# Designing a minibinder against a bacterial DUF2170 protein

The target is a DUF2170 domain-containing protein from bacteria. Its binding site spreads across several strands and the neighboring loops and helices, and mixes acidic side chains with hydrophobic and small polar ones.

Target sequence: MTWNHENLRQLAENHTGWVVESEGDCLSISNDEGVDAFVYVGEKQIVVESILFPVSQVADVAALNEMVLQTHQLVPLTAIAIKNIGGESYYVAFGALSVSSKDEVVIEEVETLFSNVGDFLDLYADHFEMEGVA

Starting minibinder, 80 residues: SLEDRYDVYAALRRHPEVFRAYRRFMRELRARYRDDDPELYERYRREIYDAFRAKLEALENGYEYGYTLDELEYIFFVLR

In silico complex, binder last:
């Protein structure tokens, strides 16, 4: 079975706890904890991503990038990249799957991404420009 | 303007204190209503999303009014 926008939308809509909307060329999937994922279906791969935080909130971008490259493997099935969104750069958490993946693998990737967003935010919290000092 | 869900979600990331509150609201809503009253849960989920979208739009455009996060908590979790 080869995934496309429409049959992936149907899979996601049948999953309990997700709210699914079409957003142009992608799907928006929201969980019951207020986290969104965006799913893009190309010719060869499905990309599942969630926005983490803007690059502009990072005190030392070079230092964080080095740390991200050293550490993102600690959080399985999800990687980190920088993506331009609306003229601004963001760190994003993402996974990539074959368009031939089994249903269960697609569901697992999205669920794992939702869980990992919190872990990535916690892992890199010390690099935000506005760290709290009580 | 914050018209698409993608734009709203990006705006949440630009305002981390608002994003933390949004996630707390959604978890509280789940705890109170998801199993006990799913129709009310879905209605309140949409209302919370719209209220936070309006809050973000005010923040992004430099408006000086709108509900505070404490007022939103009162509206959704004390009055109801």
């Amino acid at each position: 079975m080869t995934w496309n926008h429409e049959n992936l939308r149907q899979l996601a809509e049948n999953h309990t706890g997700w709210v699914v909307e079409s957003e142009g060329d992608c799907l928006s999937i929201s969980n019951d904890e207020g986290v969104d994922a965006f799913v893009y279906v190309g010719e060869k791969q499905i990309v599942v991503e969630s926005i983490l935080f803007p690059v502009s909130q990072v005190a030392d971008v070079a230092a964080l990038n080095e740390m991200v490259l050293q550490t993102h493997q600690l959080v399985p099935l999800t990687a980190i990249a920088i993506k331009n969104i609306g003229g601004e750069s963001y760190y994003v958490a993402f996974g990539a799957l074959s368009v031939s993946s089994k249903d269960e693998v697609v569901i697992e990737e999205v669920e794992t991404l939702f869980s990992n967003v919190g872990d990535f935010l916690d892992l890199y919290a010390d690099h935000f420009e506005m760290e709290g000092v009580a | 303007s914050l018209e698409d869900r993608y734009d709203v979600y990006a705006a949440l990331r630009r305002h981390p204190e608002v994003f933390r509150a949004y996630r707390r609201f959604m978890r509280e809503l789940r705890a109170r209503y998801r199993d006990d009253d799913p129709e009310l849960y879905e209605r309140y989920r949409r209302e919370i999303y719209d209220a936070f979208r309006a809050k973000l739009e005010a923040l992004e455009n430099g408006y000086e009014y709108g509900y505070t996060l404490d007022e939103l908590e009162y509206i959704f979790f004390v009055l109801r």

None of these binders has been made or assayed, so all structures and outcomes are computed rather than measured. Each step applies an edit to the parent, meaning the best design so far, and ranks the variant against it.

## Step 1: F19→I

What happens when isoleucine replaces the phenylalanine at position 19, in the binder's second helix?

Prediction: With F19→I, computed binding goes down sharply. F19 only grazes target G34 and L121, yet the variant cannot be placed reliably on the target. The shorter, branched isoleucine may fill the space poorly or support the helix less well.

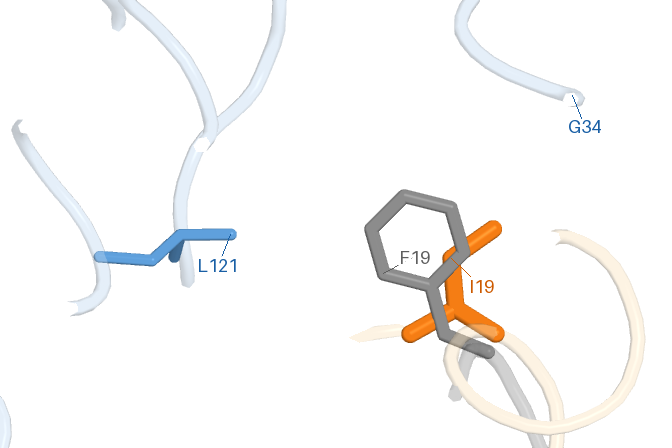
F19→I overlaid on the parent's pose, with the old side chain in gray, the new one in orange, and target G34 and L121 in blue. These views use one predicted model apiece and draw its polar contacts as dashes; a bond that most other predictions lack is treated as absent in the text.

## Step 2: R23→K

How does lysine compare with arginine one turn further along helix 2?

Prediction: R23→K scores far below the parent. The arginine lightly touches target E33, G34, V35 and L121, while the lysine variant has no dependable binding pose. Both residues are positive, which suggests that arginine's reach or its broad guanidinium group matters here.

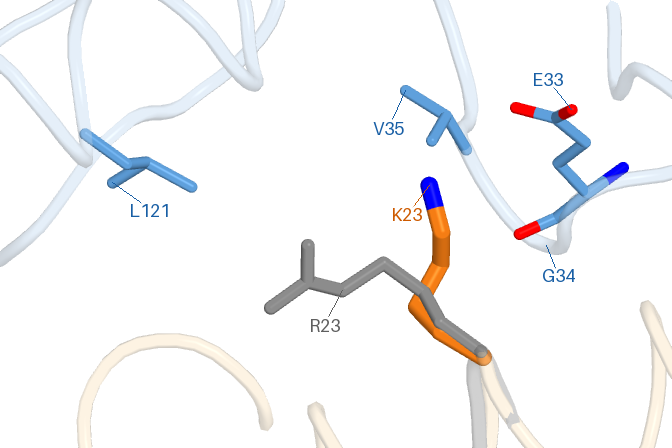
R23→K overlaid on the parent's pose, beside target E33, G34, V35 and L121.

## Step 3: H15→Q

What does glutamine do in the loop between the binder's first two helices?

Prediction: H15→Q is expected to hurt greatly, and it leaves the binder's placement uncertain. H15 has no consistent contact with the target, so the contacts do not explain the loss. The histidine may help shape the turn between the helices.

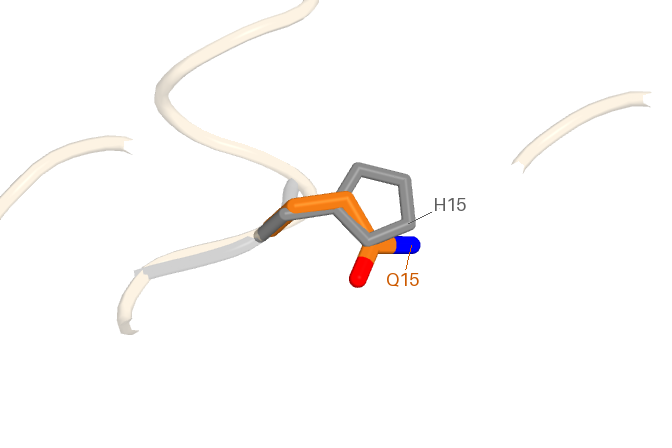
H15→Q overlaid on the parent's pose, with no target residue near enough to draw.

## Step 4: Y6→L

What follows from exchanging a tyrosine in helix 1 for leucine?

Prediction: Y6→L is predicted to weaken binding severely. Y6 rests against a hydrophobic patch formed by target F38, I51 and I85, and hydrogen-bonds to target E49. No convincing complex emerges with leucine, which is hydrophobic but supplies neither the flat ring nor the hydroxyl.

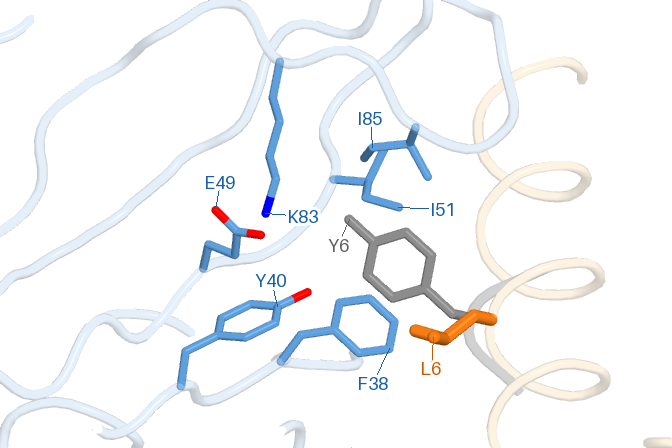
Y6→L among target F38, Y40, E49, I51, K83 and I85.

## Step 5: R5→A

How does the binder fare with R5, in helix 1, trimmed to alanine?

Prediction: R5→A is computed to be highly unfavorable. The arginine lies against target E21 and hydrogen-bonds to target S30, bringing positive charge to an acidic stretch of strand. A methyl group offers neither the charge nor the bond, which may be why the variant has no clear docking position.

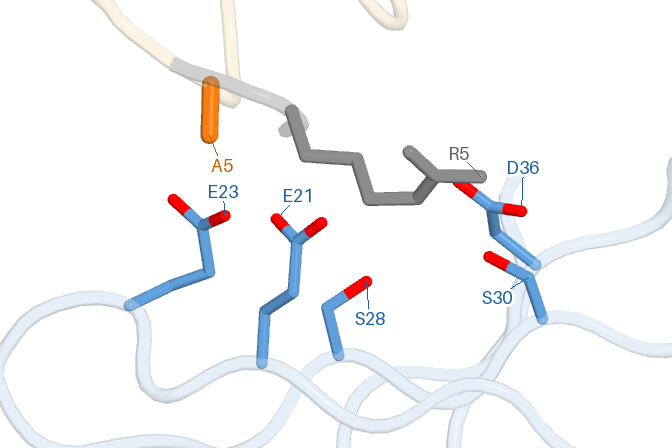
R5→A overlaid on the parent's pose, near target E21, E23, S28, S30 and D36.

## Step 6: R23→S

What is the effect of a small polar residue at position 23 of helix 2?

Prediction: Computed binding goes down steeply with R23→S, and the bound arrangement becomes unclear. Serine is probably too short to reach the target surface around G34 and L121 that arginine brushes. Taken with the lysine variant, this points to a need for arginine's particular shape.

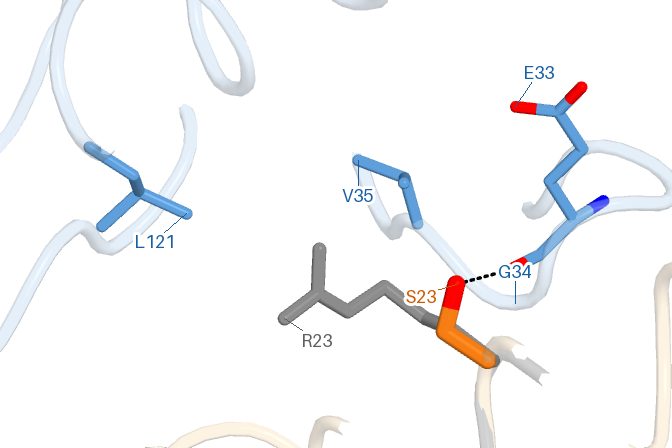
R23→S with target E33, G34, V35 and L121.

## Step 7: R5→L

What if position 5 of helix 1 carries leucine?

Prediction: R5→L scores far below the parent and yields no trustworthy pose. Leucine has more bulk than alanine, but it cannot take over arginine's hydrogen bond to target S30 or complement the charge of target E21. Hydrophobic bulk appears to be a poor substitute on this polar surface.

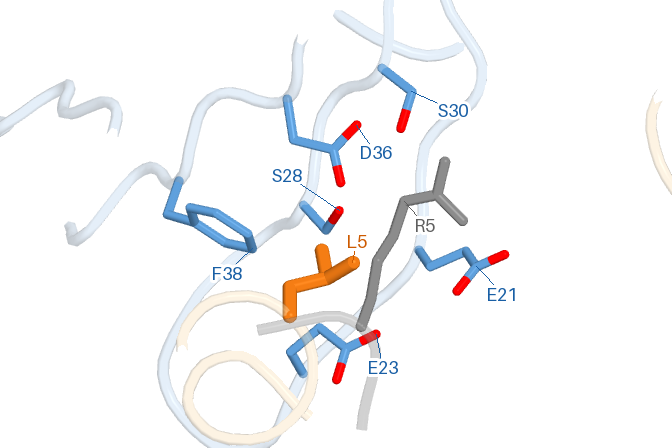
R5→L overlaid on the parent's pose, with target residues including E21, S30 and F38.

## Step 8: R5→I

How does isoleucine behave at the same position?

Prediction: R5→I is expected to hurt badly. The binder's position is no longer well defined, so nothing can be seen to replace arginine's contacts with target E21 and S30. The similar results for alanine and leucine suggest that losing arginine matters more than how the replacement branches.

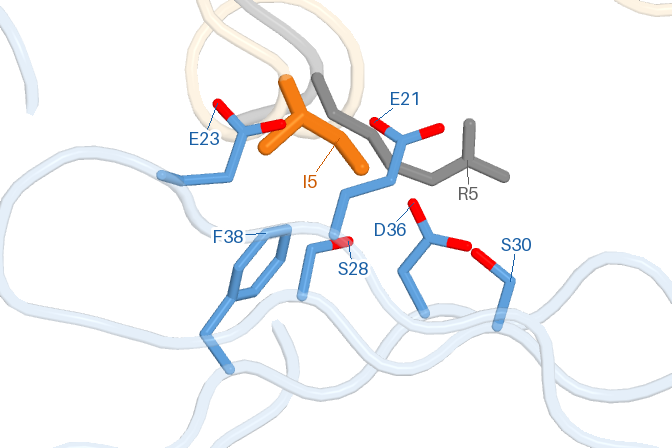
R5→I overlaid on the parent's pose, facing target E21, E23, S28, S30, D36 and F38.

## Step 9: Y6→G

What comes of removing the side chain at position 6 of helix 1?

Prediction: Y6→G is predicted to weaken binding. Glycine leaves no side chain to cover target F38, I51 and I85 or bond to target E49, and the variant lacks a reliable pose. The drop is smaller than with leucine, a difference the contacts do not explain.

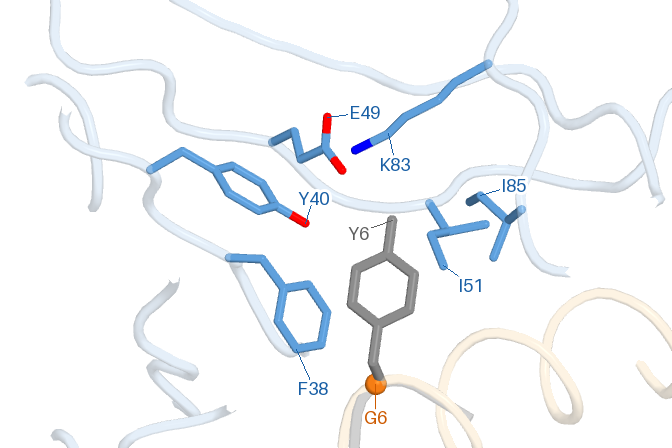
Y6→G overlaid on the parent's pose, with target residues including F38, E49, I51 and I85.

## Step 10: R5→E

What does reversing the charge at binder position 5 do?

Prediction: R5→E is computed to be strongly unfavorable, with no settled placement on the target. Where arginine meets target E21 and S30, glutamate would put negative charge near target E21, E23 and D36. Repulsion may contribute, although neutral replacements also fare very poorly.

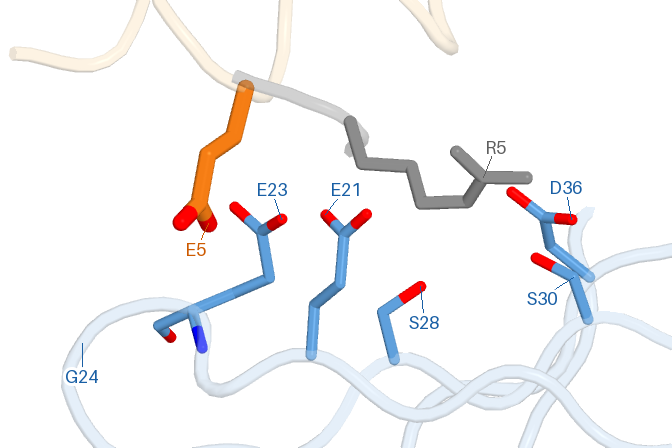
R5→E overlaid on the parent's pose, near target residues including E21, E23, S30 and D36.

## Step 11: R30→K

How does lysine compare with arginine at position 30 of helix 2?

Prediction: With R30→K, computed binding goes up, and this variant becomes the parent. Lysine keeps the salt bridges to D32 and E33 in a target loop and still lies against D32, though no longer against E33.

Elsewhere, binder F19 settles onto target L121, binder R20 forms a salt bridge with target E129, and binder R45 hydrogen-bonds to the backbone of target G17. Binder R14 loses its packing against target Y90. The smaller charged tip may satisfy the acidic loop while letting the rest of helix 2 sit better.

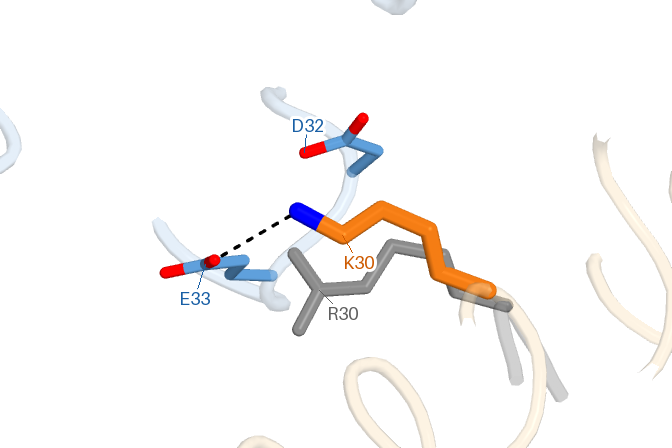
R30→K beside target D32 and E33.

## Step 12: P16→H

What happens when histidine replaces the proline that begins helix 2?

Prediction: P16→H scores far below the new parent. Proline sits against target F128, whereas the histidine variant cannot be docked with any certainty. Proline's compact, rigid ring may both set the start of the helix and fit a space that histidine does not.

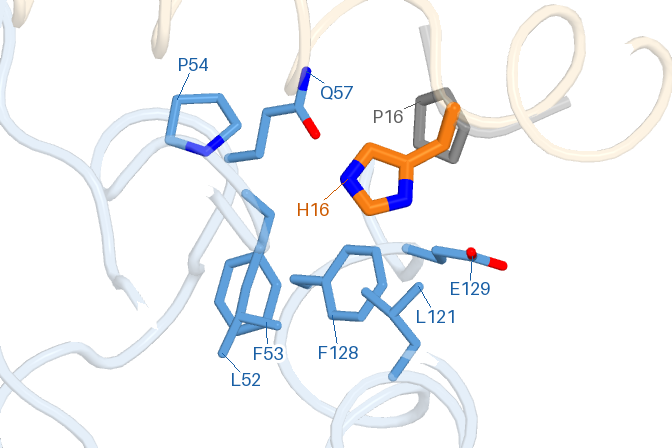
P16→H overlaid on the parent's pose, with target residues including P54, Q57, F128 and E129.

## Step 13: R13→A

How does the binder fare with R13, in helix 1, trimmed to alanine?

Prediction: R13→A is predicted to strengthen binding greatly, and it joins R30→K in the parent. Arginine hydrogen-bonds to target S50 and the backbone of target I51, and presses against I51 and L52. Alanine keeps only the packing with I51.

Around it, binder Y9 gains contact with target V35, binder P16 with target Q57, and binder R14 again lies against target Y90. The salt bridge from binder R20 to target E129 is lost, as is the contact of binder R23 with target V35. A plausible reading is that a bulky, charged residue crowds this largely hydrophobic strand despite its hydrogen bonds, and alanine lets its neighbors move in.

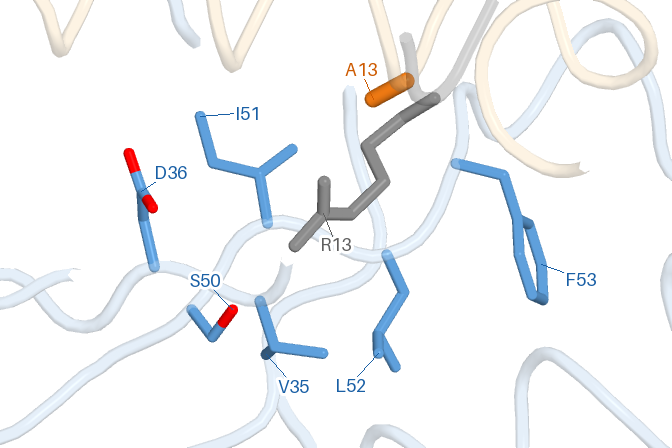
R13→A with target V35, D36, S50, I51, L52 and F53.

## Step 14: A13→G

What if position 13 of helix 1 shrinks further, to glycine?

Prediction: A13→G makes computed binding go down sharply. Alanine's methyl group touches target I51, and without it no reliable complex is found. Glycine also tends to loosen helices, so alanine may offer the balance of small size, a little packing and a steady backbone.

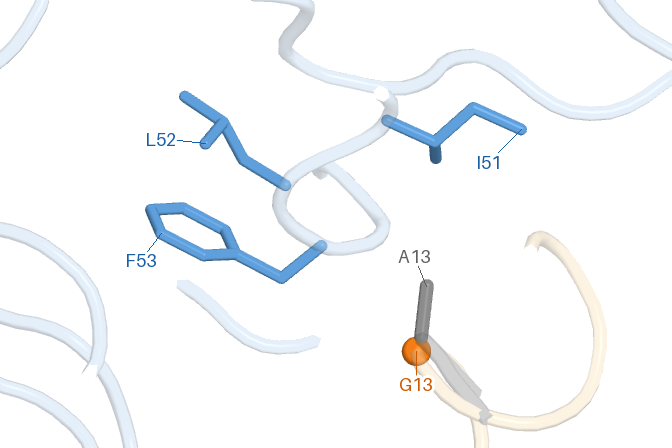
A13→G overlaid on the parent's pose, next to target I51, L52 and F53.

## Step 15: R45→Y

What is the effect of tyrosine in place of an arginine in helix 3?

Prediction: R45→Y scores about level with the parent and is not carried forward. Tyrosine keeps the contact with target V19 but gives up arginine's hydrogen bonds to the backbone of target G17, S30 and N31. Binder R5 meanwhile gains contact with target S28. Either those bonds add little, or the altered packing offsets their loss.

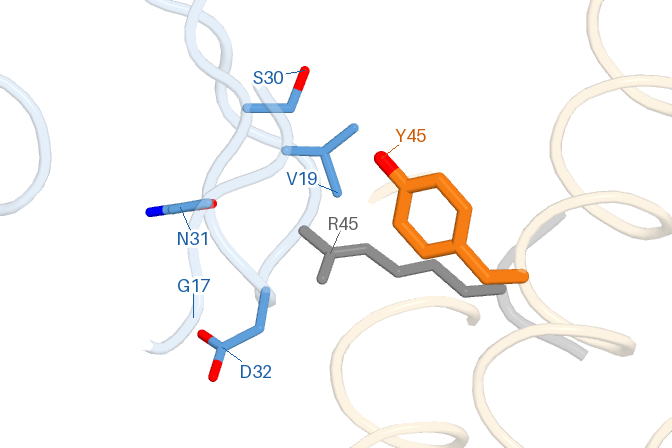
R45→Y near target G17, V19, S30, N31 and D32.

## Step 16: R5→M

What does a long, flexible, uncharged side chain do at position 5 of helix 1?

Prediction: R5→M is expected to hurt severely, leaving the binding geometry unresolved. Methionine resembles arginine's stalk but lacks the charged head that can complement target E21 and bond to target S30. Alanine, leucine, isoleucine and glutamate lack that head too, so its absence is the likeliest common cause.

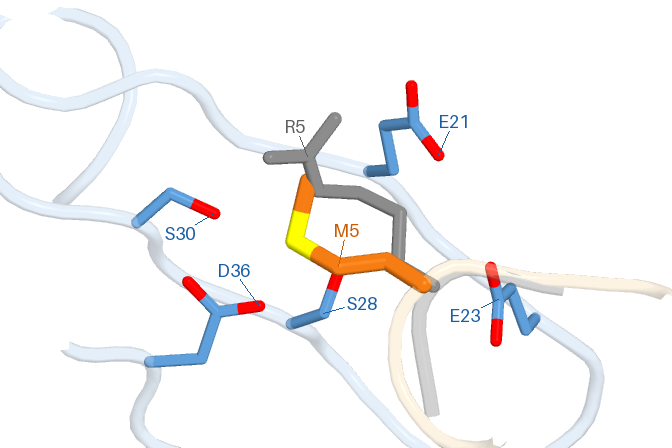
R5→M overlaid on the parent's pose, beside target E21, E23, S28, S30 and D36.

## Step 17: R27→K

How does the design respond to lysine at position 27 of helix 2?

Prediction: R27→K leaves computed binding essentially unchanged, and the parent keeps arginine. Either residue leans on target E33 and forms a salt bridge with target D122. A long positive side chain seems sufficient here, unlike at binder position 23, one turn away.

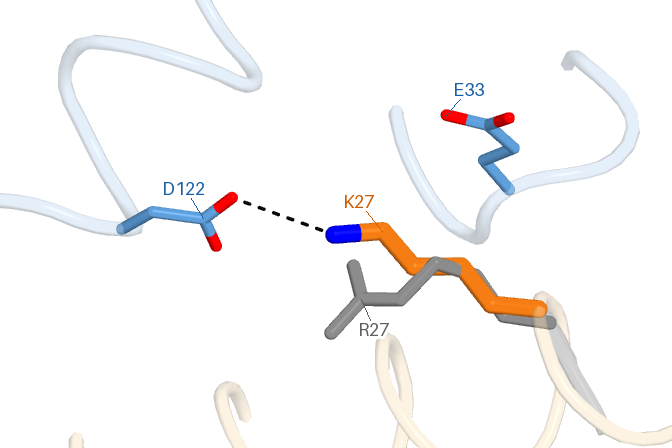
R27→K with target E33 and D122.

## Step 18: R23→P

What follows from placing proline at position 23, within helix 2?

Prediction: R23→P is computed to be very unfavorable, and no credible pose remains. In this parent, arginine lies across target G34 and L121 and forms a salt bridge with target D122. Proline cannot make that bridge and may kink the helix, though the lysine and serine variants suggest that losing arginine is costly in itself.

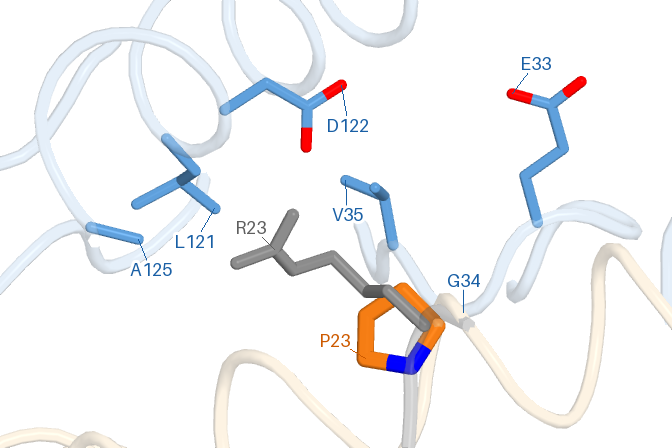
R23→P overlaid on the parent's pose, with target residues including G34, L121 and D122.

## Step 19: D4→T

What happens when threonine replaces aspartate in the loop before helix 1?

Prediction: D4→T is expected to help, and the edit is kept. Aspartate touches target E23, holding two negative charges close together. Threonine preserves the contact without the charge, which probably relieves repulsion. Binder Y6 also gains a backbone hydrogen bond to target E23. Farther away, binder P16 meets target E129, and binder R20 recovers its salt bridge to that residue.

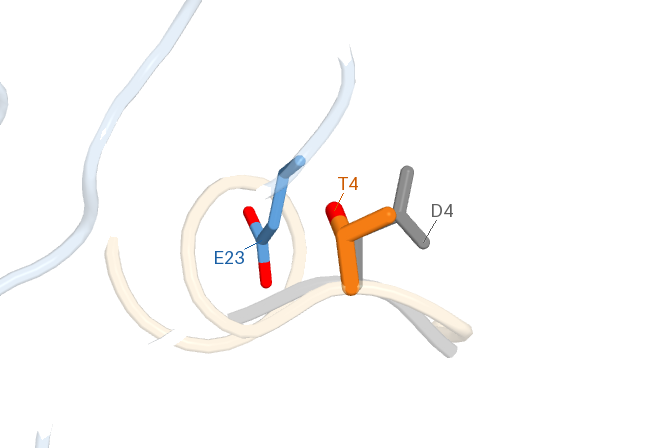
D4→T beside target E23.

## The final design: D4→T + R13→A + R30→K

The best design in the series carries D4→T + R13→A + R30→K. It scores far above the starting design, and its interface is predicted with confidence.

Final sequence: SLETRYDVYAALARHPEVFRAYRRFMRELKARYRDDDPELYERYRREIYDAFRAKLEALENGYEYGYTLDELEYIFFVLR

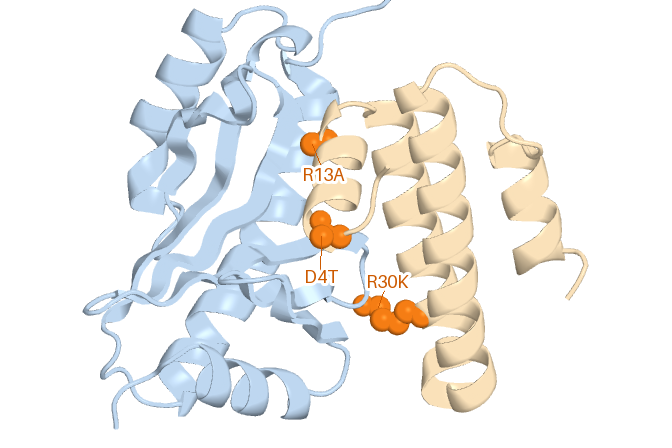
The final complex, with the target in pale blue, the binder in pale orange, and the side chains from D4→T + R13→A + R30→K as orange spheres.

## What does this target want from a binder?

Along helix 1, the predictions favor arginine at position 5, against target E21 and S30, and tyrosine at position 6, on target F38 and I51. Position 13 does better with alanine than with arginine or glycine. In the preceding loop, neutral threonine is preferred to aspartate at position 4, beside target E23.

Along helix 2, they favor P16 near target Q57 and E129, F19 on target L121, and R23 reaching target G34, L121 and D122. Positive residues face the target's acidic D32 and E33, with lysine preferred at position 30 and either lysine or arginine accepted at 27. In helix 3, arginine and tyrosine serve about equally at position 45, over target V19. Binder Y9, R14, R20, Y22, M26 and R34 also line the modelled interface, but no edit tests them.

The predictions argue against acidic residues near target E21 and E23, glycine at binder positions 6 and 13, and replacing binder R5 or R23, even with a similar side chain. They also favor keeping binder H15 and F19, whose light or absent contacts in the starting design understate their computed importance.